# Side-chain replacements in a nanobody against phosphopantetheine adenylyltransferase

The target was an archaeal phosphopantetheine adenylyltransferase.

Target sequence: MKVAVGGTFSPIHDGHIRLLKTALSKGTHIVIGLTSDKMASDKKGKIENFEKRKNKLKSKLEEIKTNTKWDIVKINSPIGVTLDERFDAIVVTPETIHNAEKINKKRKENGLEELKIIKVDLVLAEDGKPISSTRIRQNEIDKHGNLVKKERRP

Starting nanobody, numbered sequentially: QVQLVESGGGLVQAGGSLRLSCAASRRSLRSGTMAWFRQAPGKEREFVAKISRSGKIITYGDSVKGRFTISRDNAEYLVYLQMDSLKPEDTAVYYCAAGRYYSDDDDDDYYDYWGQGTQVTVSS

Modelled complex:
Amino acid sequence: MKVAVGGTFSPIHDGHIRLLKTALSKGTHIVIGLTSDKMASDKKGKIENFEKRKNKLKSKLEEIKTNTKWDIVKINSPIGVTLDERFDAIVVTPETIHNAEKINKKRKENGLEELKIIKVDLVLAEDGKPISSTRIRQNEIDKHGNLVKKERRP
Amino acid sequence: QVQLVESGGGLVQAGGSLRLSCAASRRSLRSGTMAWFRQAPGKEREFVAKISRSGKIITYGDSVKGRFTISRDNAEYLVYLQMDSLKPEDTAVYYCAAGRYYSDDDDDDYYDYWGQGTQVTVSS
């Protein structure tokens, strides 16, 4: 079962780890679509360049120590490489499920089988809101969802 | 050794036709996507056409739509480019390329294997 999963992964956080582990558990081969610098430039805050993000993602995948095959591929759009006929499933969060629906519309238009959509719940931060890379880059939370304490000056 | 070998290039008059072939080794068949690119003197390499593993999805560059046809024969490990209604501006070295996945864009970063190229010259 070949599984697609995508993201910017900058910085990698516990939500990404859940996403990656779910993909690794569901497939025999996962393909991780890593956003190009051009595609990532729309994100709030400073984004690490593609090569830095790729190397950190590789290191994280090696730490997970899986028997599942994985590849990292640069993507310039949410569709990326998902029009390849060999994909069976896509792993998404509530924030990205609309991309899977768009991909499946495009696949159907091209005479391809729809991908199975595997939805993964978001990991919550200490404040009950989802962990996100944007919140981490804005210094609201750390990679584990702990609130970053601000110094108050009366 | 050599993964992709192009053939069928040559000199042709404007309005004429040529058929390019690309022979792929078994290793290149794992790539799944085959493409043609071209490079004219003094210009950057230009996307021409790509075809998915099954042949169900085909994309053409804007400058060749309606004149060029890409096809593949997976049993013989061949990819073809039929070039009709040739123009002098089609003069270039044509490269066959193979990539692991079918991408939604024309970026040459998706292609791991490249041939040495075959010259196409279109005279007026």
């Amino acid at each position: 079962m070949k599984v697609a999963v995508g993201g910017t992964f900058s910085p990698i956080h516990d939500g990404h780890i859940r996403l990656l582990k779910t993909a690794l558990s569901k497939g025999t081969h996962i393909v991780i679509g890593l956003t190009s610098d051009k595609m990532a430039s729309d994100k709030k805050g400073k984004i690490e360049n593609f090569e830095k993000r790729k190397n950190k993602l590789k290191s994280k995948l090696e730490e997970i120590k899986t028997n599942t095959k994985w590849d990292i591929v640069k993507i310039n759009s949410p569709i990326g490489v998902t029009l390849d006929e060999r994909f069976d499933a896509i792993v998404v969060t509530p924030e990205t499920i609309h991309n899977a629906e768009k991909i499946n519309k495009k696949r159907k238009e091209n005479g391809l089988e729809e991908l199975k959509i595997i939805k993964v719940d978001l990991v919550l931060a200490e404040d009950g809101k989802p962990i996100s890379s944007t919140r981490i880059r804005q210094n609201e939370i750390d990679k584990h969802g702990n609130l970053v304490k601000k110094e108050r000056r009366p | 050794q050599v993964q992709l070998v192009e053939s069928g290039g040559g000199l042709v008059q404007a309005g004429g036709s040529l058929r390019l072939s690309c022979a792929a080794s078994r290793r290149s068949l794992r790539s799944g996507t085959m493409a043609w690119f071209r490079q004219a003197p003094g210009k950057e390499r230009e996307f021409v056409a790509k075809i998915s593993r099954s042949g169900k999805i085909i994309t053409y560059g804007d400058s060749v739509k309606g004149r060029f046809t890409i096809s593949r024969d997976n049993a013989e490990y061949l990819v073809y480019l039929q070039m009709d209604s040739l123009k002098p501006e089609d003069t270039a070295v044509y490269y066959c390329a193979a990539g692991r996945y079918y991408s939604d864009d024309d970026d040459d970063d998706y292609y791991d294997y490249w041939g040495q190229g075959t010259q196409v010259t279109v005279s007026s």

All structures and outcomes here were computed, and none was measured.

## Trial 1

The CDR2 replacements were Arg53→Lys and Ile57→Asn. Arg53 had rested against the like-charged target Arg86, and Ile57 against target Leu83, Asn110 and Leu112. This pair vs. the running best: predicted far weaker.

No reliable pose emerged. Lysine kept the charge, so putting a polar amide against two leucines seemed the likelier cause.

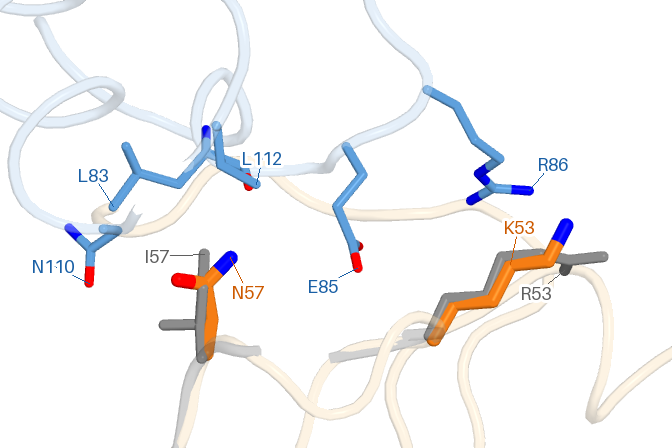
Ile57→Asn and Arg53→Lys on the earlier pose, with old side chains gray, new ones orange, and target residues including Leu83, Arg86 and Leu112 blue. Only one of the repeated predictions is pictured each time, with dashes for its possible hydrogen bonds; some don't hold up in repeat predictions, and the text doesn't count them.

## Trial 2

Arg53→Glu reversed the charge beside target Arg86. Asp104→Tyr changed a CDR3 residue that had hydrogen-bonded to target Ser77 and Gly80 and touched Ile79. This form of the binder was predicted to grip about as tightly, and was not kept.

Glu53 formed a salt bridge with Arg86. Tyr104 retained the Ile79 contact and the backbone bond to Gly80 but lost Ser77. Gains and losses may have cancelled.

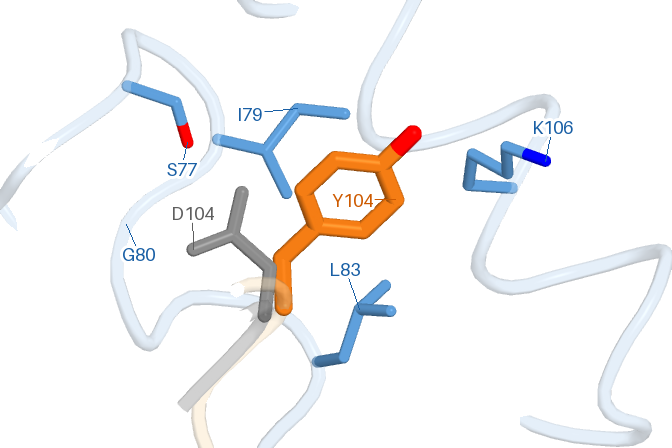
Asp104→Tyr beside target Ser77, Ile79 and Gly80.

## Trial 3

Ser31→Thr in CDR1 accompanied Ile57→Arg. Ser31 had only grazed target Arg86, while Ile57 had covered target Leu83, Asn110 and Leu112. For this binder, the pair greatly hindered predicted binding.

The nanobody could not be placed with confidence. As in trial 1, a polar group facing the leucines was the suspect, though neither trial isolated it.

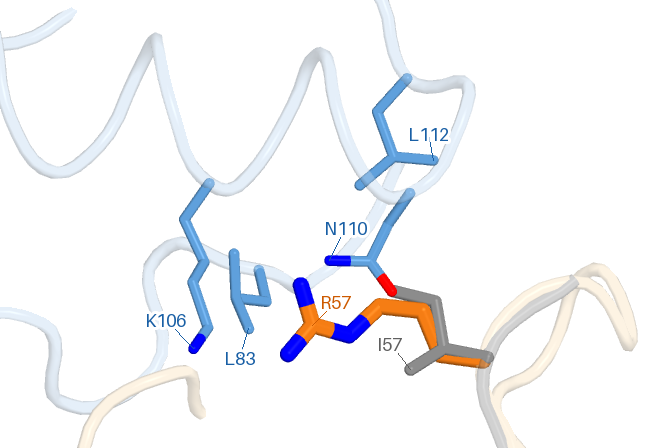
Ile57→Arg on the earlier pose, near target Leu83, Asn110 and Leu112.

## Trial 4

CDR3 received Arg100→Glu and Asp105→Gln. Arg100 had made a salt bridge with target Asp71 and a backbone hydrogen bond to target Arg86; Asp105 had hydrogen-bonded to target Asn76. These replacements vs. the running best: weaker, by prediction.

Glu100 kept the backbone bond and paired with Arg86, while Gln105 merely touched target Asn76 and Ser77. The new salt bridge apparently did not repay the bonds lost at Asp71 and Asn76.

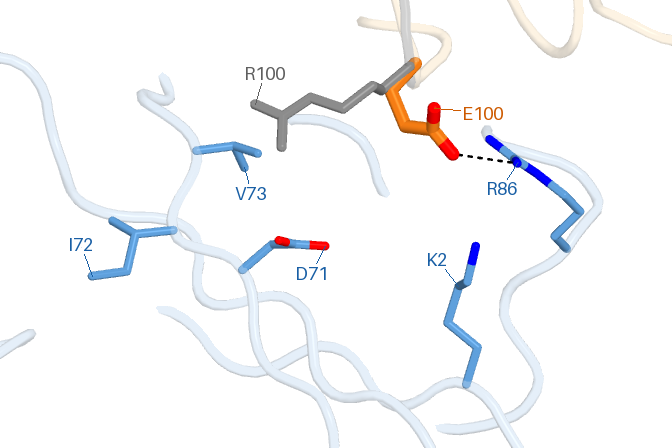
Arg100→Glu with target Asp71 and Arg86.

## Trial 5

The replacements were Asp105→Thr and Tyr110→Phe, both in CDR3. Asp105 had bonded to target Asn76; Tyr110 had hydrogen-bonded to the target Lys74 backbone and leaned on Val81. This form was modelled to grip less tightly.

Both new residues kept their packing but lost those hydrogen bonds, phenylalanine having no hydroxyl to offer. Extra bonds from binder Asp104 to the target backbone seemingly could not compensate.

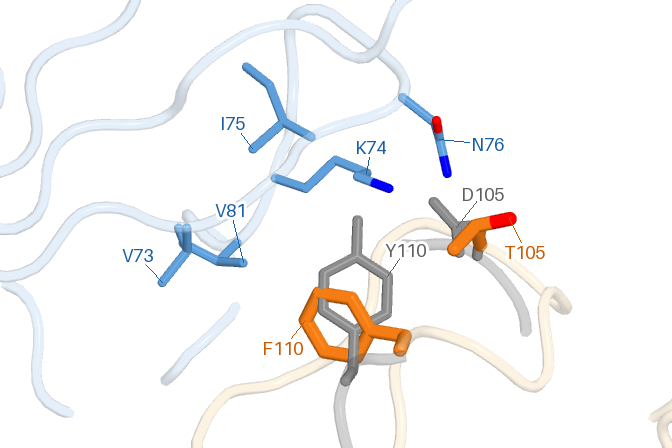
Tyr110→Phe and Asp105→Thr near target Lys74, Asn76 and Val81.

## Trial 6

Ser103→Asn came with Tyr110→Ser. Ser103 had brushed target Gly80 and Val81, while Tyr110 had held Val81 and the target Lys74 backbone. For this binder, the pair was roughly neutral for predicted binding and was set aside.

Ser110 made no lasting contact, but Asn103 picked up both of the tyrosine's interactions. One CDR3 position appeared to stand in for another.

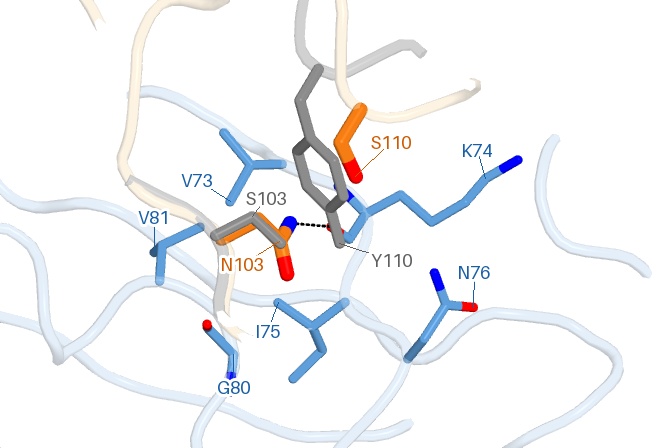
Ser103→Asn and Tyr110→Ser around target Lys74, Gly80 and Val81.

## Trial 7

Arg53→Phe removed the positive charge beside target Arg86, and Asp104→Gly removed the side chain near target Ser77 and Ile79. This pair vs. the running best: about equivalent in computed binding, and not adopted.

Phe53 had no persistent contact, and Gly104 kept only its backbone bond to target Gly80. The aspartate side chain may have contributed little, or relief of charge repulsion may have offset its loss.

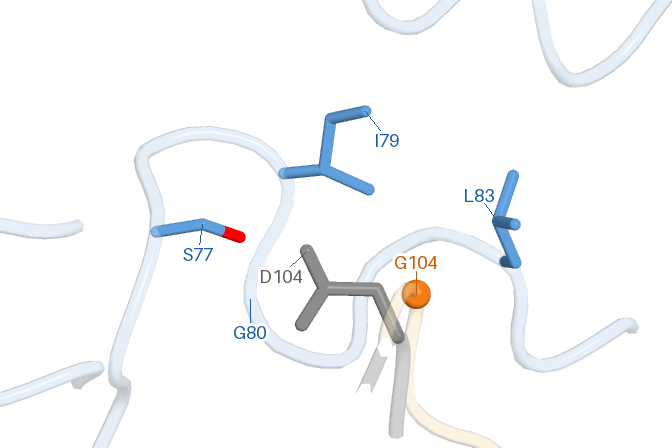
Asp104→Gly beside target Ser77, Ile79 and Gly80.

## Trial 8

Ser54→Asn in CDR2 was combined with Asp104→Lys. Ser54 had hydrogen-bonded to target Glu85 through side chain and backbone; Asp104 had contacted target Ser77, Ile79 and Gly80. This form was predicted to grip far less tightly.

There was no trustworthy pose to inspect. Placing lysine near target Lys106 might have caused repulsion, but that remained conjecture.

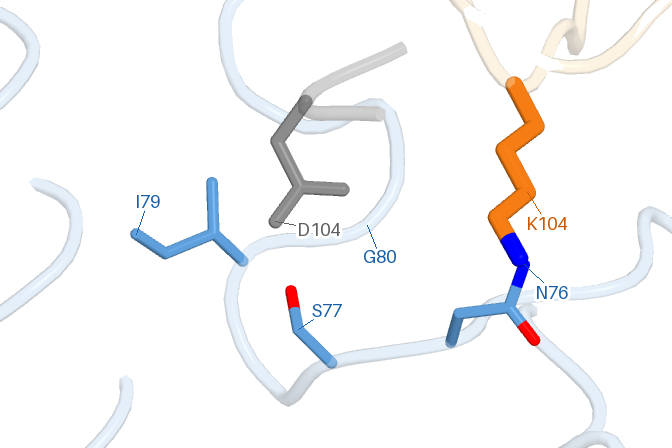
Asp104→Lys on the earlier pose, near target Ser77, Ile79 and Gly80.

## Trial 9

Arg53→Lys returned with Asp104→Leu. Arg53 had lain against target Arg86, and Asp104 had bonded to target Ser77 and Gly80. For this binder, the replacements hindered modelled binding.

Lys53 kept the like charge near Arg86 but lost the packing. Leu104 touched target Ile79 and Leu83 but made neither hydrogen bond. The added hydrophobic contact was probably too little to cover these losses.

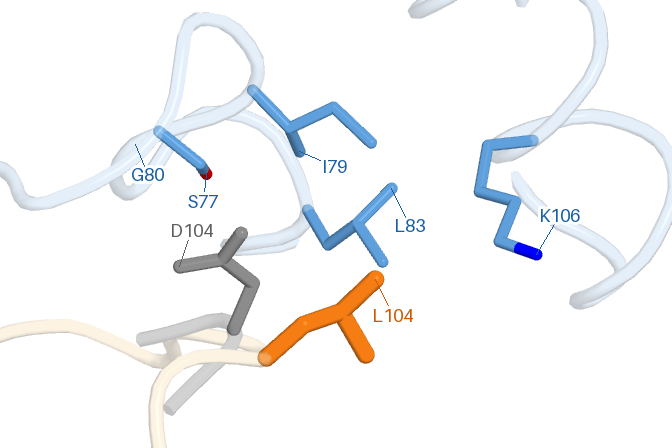
Asp104→Leu with target Ile79, Gly80 and Leu83.

## Trial 10

Asp104→Tyr was paired with Tyr110→Ile. Asp104 had engaged target Ser77, Ile79 and Gly80, and Tyr110 target Lys74 and Val81. This pair vs. the running best: predicted stronger. Both replacements were carried forward.

Tyr104 lay across target Ile79 and Leu83 while keeping the Gly80 backbone bond, and Ile110 rested on Lys74. Binder Tyr101 gained contacts with target Lys2, His29 and Asp84, although several polar links disappeared, including binder Asp109's salt bridge to Lys74. Broader packing plausibly outweighed them. Tyr104 had brought no net gain in trial 2, so the credit stayed with the pair.

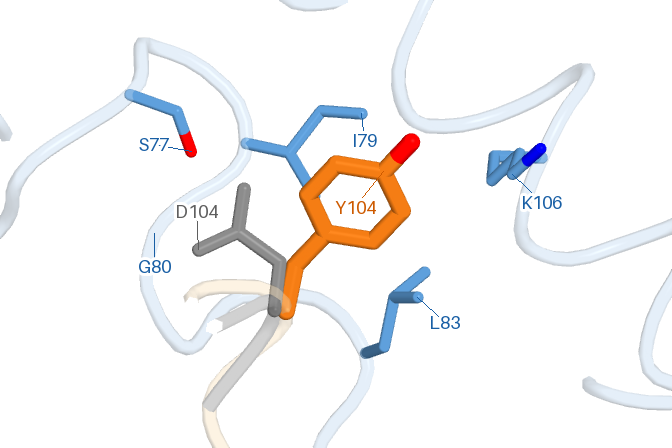
Asp104→Tyr with target Ile79, Gly80 and Leu83.

## Trial 11

Ser28→Thr changed a CDR1 residue with no regular target contact, and Ser54→Asn one that hydrogen-bonded to target Glu85. This form was predicted to grip more tightly and became the running best.

Thr28 stayed out of contact, Asn54 settled against Glu85, and binder Arg53 gained a salt bridge to that glutamate, a possible source of the gain. Asn54 was tolerated here, which pointed toward Lys104 as the trouble in trial 8.

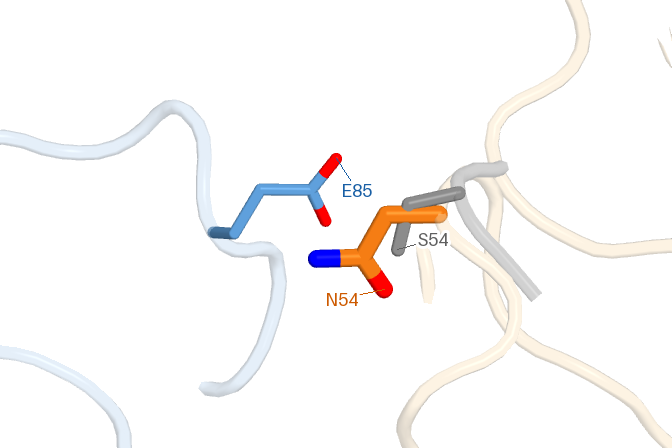
Ser54→Asn beside target Glu85.

## Trial 12

Asp109→Ala accompanied the reversion Ile110→Tyr. Asp109 had hydrogen-bonded to target Asn76, and Ile110 had lightly touched target Lys74 and Asn76. For this binder, the pair severely hindered predicted binding.

Ala109 lost contact, while Tyr110 bonded to the Lys74 and Asn76 backbones and met target Val81. However, binder Arg100 lost a bond to target Ile72, and binder Tyr101 lost target Lys2 and His29. The bulkier ring, the missing aspartate or both may have shifted CDR3.

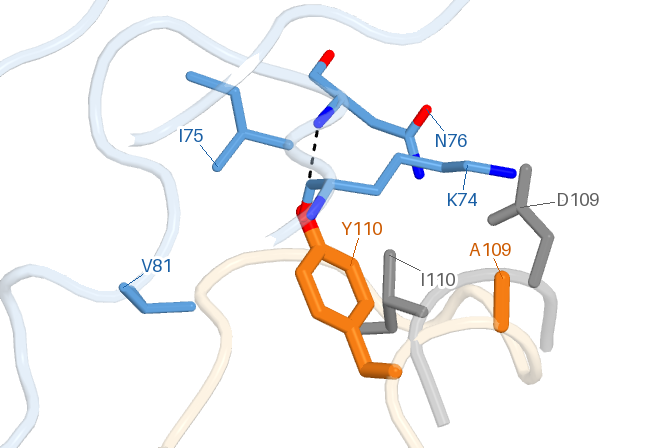
Ile110→Tyr and Asp109→Ala near target Lys74, Asn76 and Val81.

## Trial 13

The replacements were Tyr104→Asp and Asp108→Ser. Tyr104 had covered target Ile79 and Leu83; Asp108 had no stable partner on the target. These vs. the running best: computed to be weaker.

Asp104 regained the bond to target Ser77 but left Leu83, and binder Asp105 lost its own bonds to Ser77. This suggested that the aromatic ring suited this surface better in the current loop.

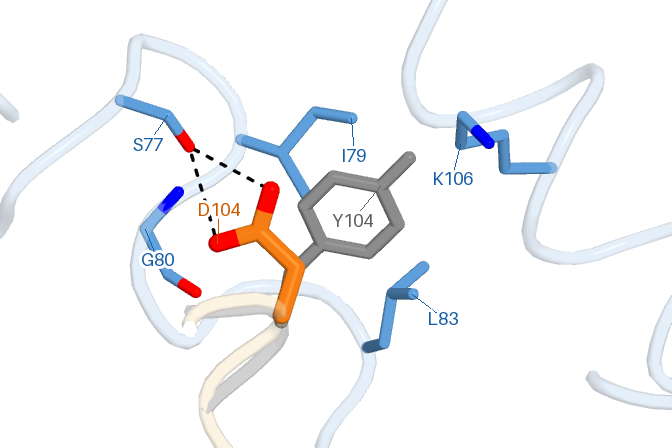
Tyr104→Asp beside target Ser77, Ile79 and Leu83.

## Trial 14

Tyr101→Asn came with Ile110→Leu. Tyr101 had nestled among target Val31, Val73, Val81 and Phe87, hydrogen-bonding to His29 and Asp71; Ile110 had skimmed target Lys74 and Asn76. This form was expected to grip far less tightly.

No dependable pose was found. Asparagine is too small and polar to fill such a hydrophobic site, making it a likelier cause than the conservative leucine.

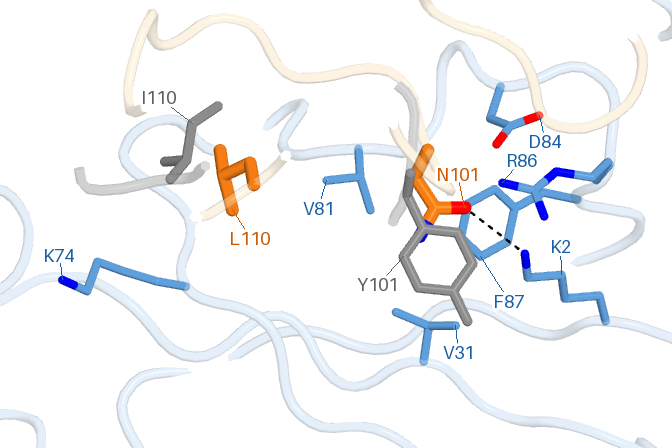
Tyr101→Asn and Ile110→Leu with target Val31, Lys74, Val81 and Phe87.

## Trial 15

Ser103→Gln was tried with Asp108→Ser. Ser103 had scarcely reached target Gly80 and Val81, and Asp108 had made no lasting contact. For this binder, the pair helped predicted binding, and both were kept.

Gln103 only grazed target Lys74, Gly80 and Val81, and Ser108 stayed clear. Binder Tyr101 traded packing against target Asp84 for Asp71. These small shifts did not clearly explain the gain.

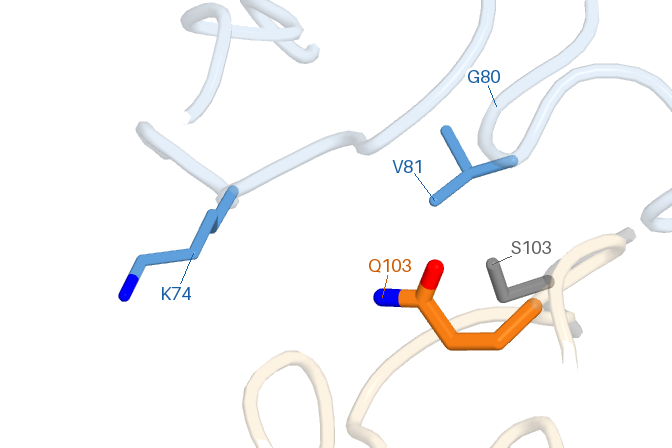
Ser103→Gln near target Lys74, Gly80 and Val81.

## Trial 16

Leu29→Phe in CDR1 and Gly99→Ala in CDR3 altered residues without sustained target contact. This pair vs. the running best: predicted stronger. Both were carried forward.

The contacts were unchanged and offered no explanation. Better internal packing or a stiffer CDR3 base was possible.

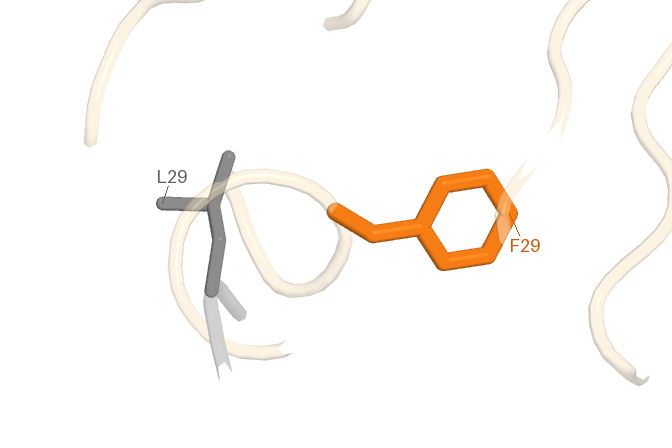
Leu29→Phe with the old binder laid onto the new pose and no target residue near enough to draw.

## Trial 17

CDR2 received Asn54→Val and Ile57→Trp. Asn54 had rested on target Glu85, and Ile57 on target Leu83 and Asn110. This form was modelled to grip far less tightly.

Val54 hardly met Glu85. Trp57 kept the packing and added a hydrogen bond to the Leu83 backbone, but binder Tyr104 lost target Ile79 and its Gly80 backbone bond. The large indole may have disturbed the seating of CDR3.

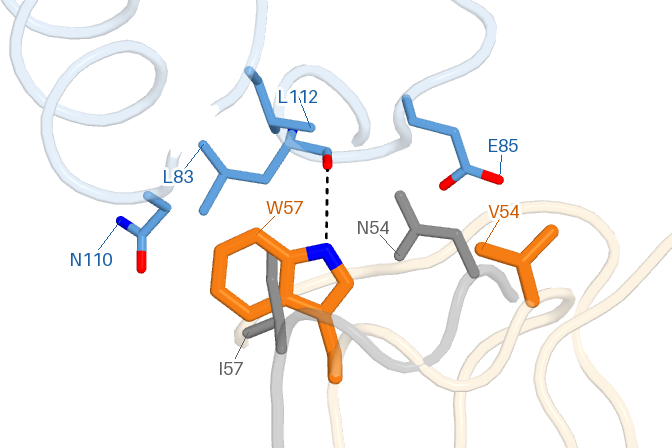
Ile57→Trp and Asn54→Val with target Leu83, Glu85 and Asn110.

## Trial 18

Arg53→Tyr was combined with Ile110→Asp. Arg53 had formed a salt bridge with target Glu85 and touched Arg86; Ile110 had leaned on target Lys74. For this binder, the pair hindered predicted binding.

Tyr53 stayed against Arg86 but held Glu85 only by a backbone bond. Asp110 paired with Lys74 and bonded to target Asn76, yet binder Tyr104 and Asp105 lost their bonds to the target backbone at Gly80 and Ser77. Those losses, with the Glu85 salt bridge, probably outweighed the new polar contacts.

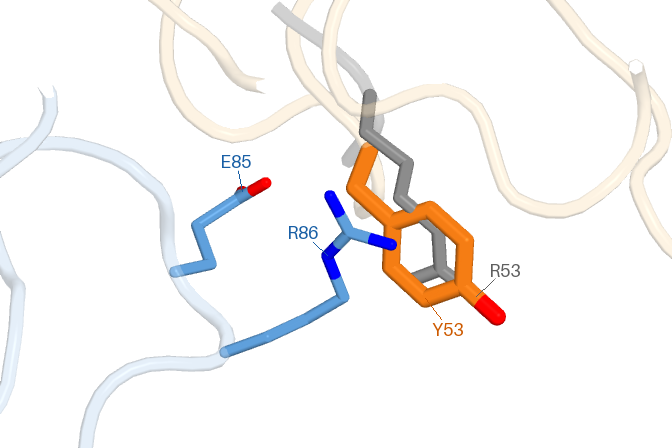
Arg53→Tyr beside target Glu85 and Arg86.

## The final design

The overall best came from trial 16 and was predicted to bind far better than the start, with a confidently modelled interface. It carried Ser28→Thr, Leu29→Phe, Ser54→Asn, Gly99→Ala, Ser103→Gln, Asp104→Tyr, Asp108→Ser and Tyr110→Ile.

Final sequence: QVQLVESGGGLVQAGGSLRLSCAASRRTFRSGTMAWFRQAPGKEREFVAKISRNGKIITYGDSVKGRFTISRDNAEYLVYLQMDSLKPEDTAVYYCAAARYYQYDDDSDIYDYWGQGTQVTVSS

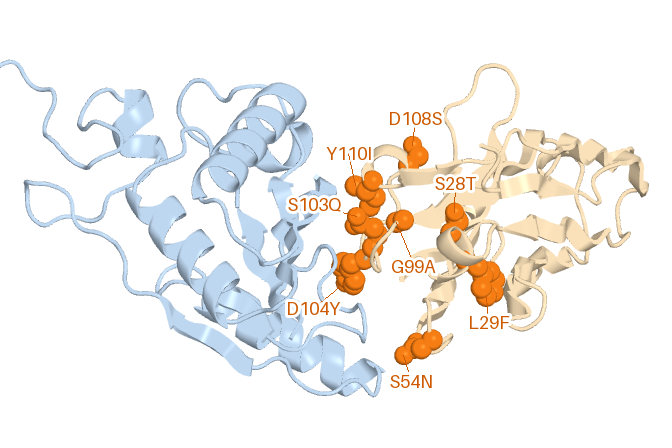
The whole final complex, with the target pale blue, the binder pale orange and side chains differing from the start as orange spheres.

## What this target wants from a binder

The predictions favored an interface carried by CDR3 aromatics: Tyr101 among the target's valines and Phe87, Tyr102 on target Leu83 and Asp84, and Tyr104 across target Ile79 and Leu83 with its Gly80 backbone bond intact. Polar binder residues surrounded them in the final model, with Arg100 meeting target Asp71, Gln103 the target Lys74 backbone, and Asp105, Asp107 and Asp109 the patch of target Lys38, Asn76 and Ser77. Alongside Tyr104, isoleucine was favored at binder position 110.

In CDR2, the predictions favored a medium-sized hydrophobic residue at 57 against target Leu83, with Arg53 and Asn54 at target Glu85. They disfavored polar or very bulky residues at binder position 57, an acid at 100, a small polar residue at 101, lysine at 104, and loss of the aspartates at 105 or 109. Because replacements came in pairs, each preference remained an inference, but new local bonds repeatedly failed to improve predicted binding when CDR3 lost hold elsewhere.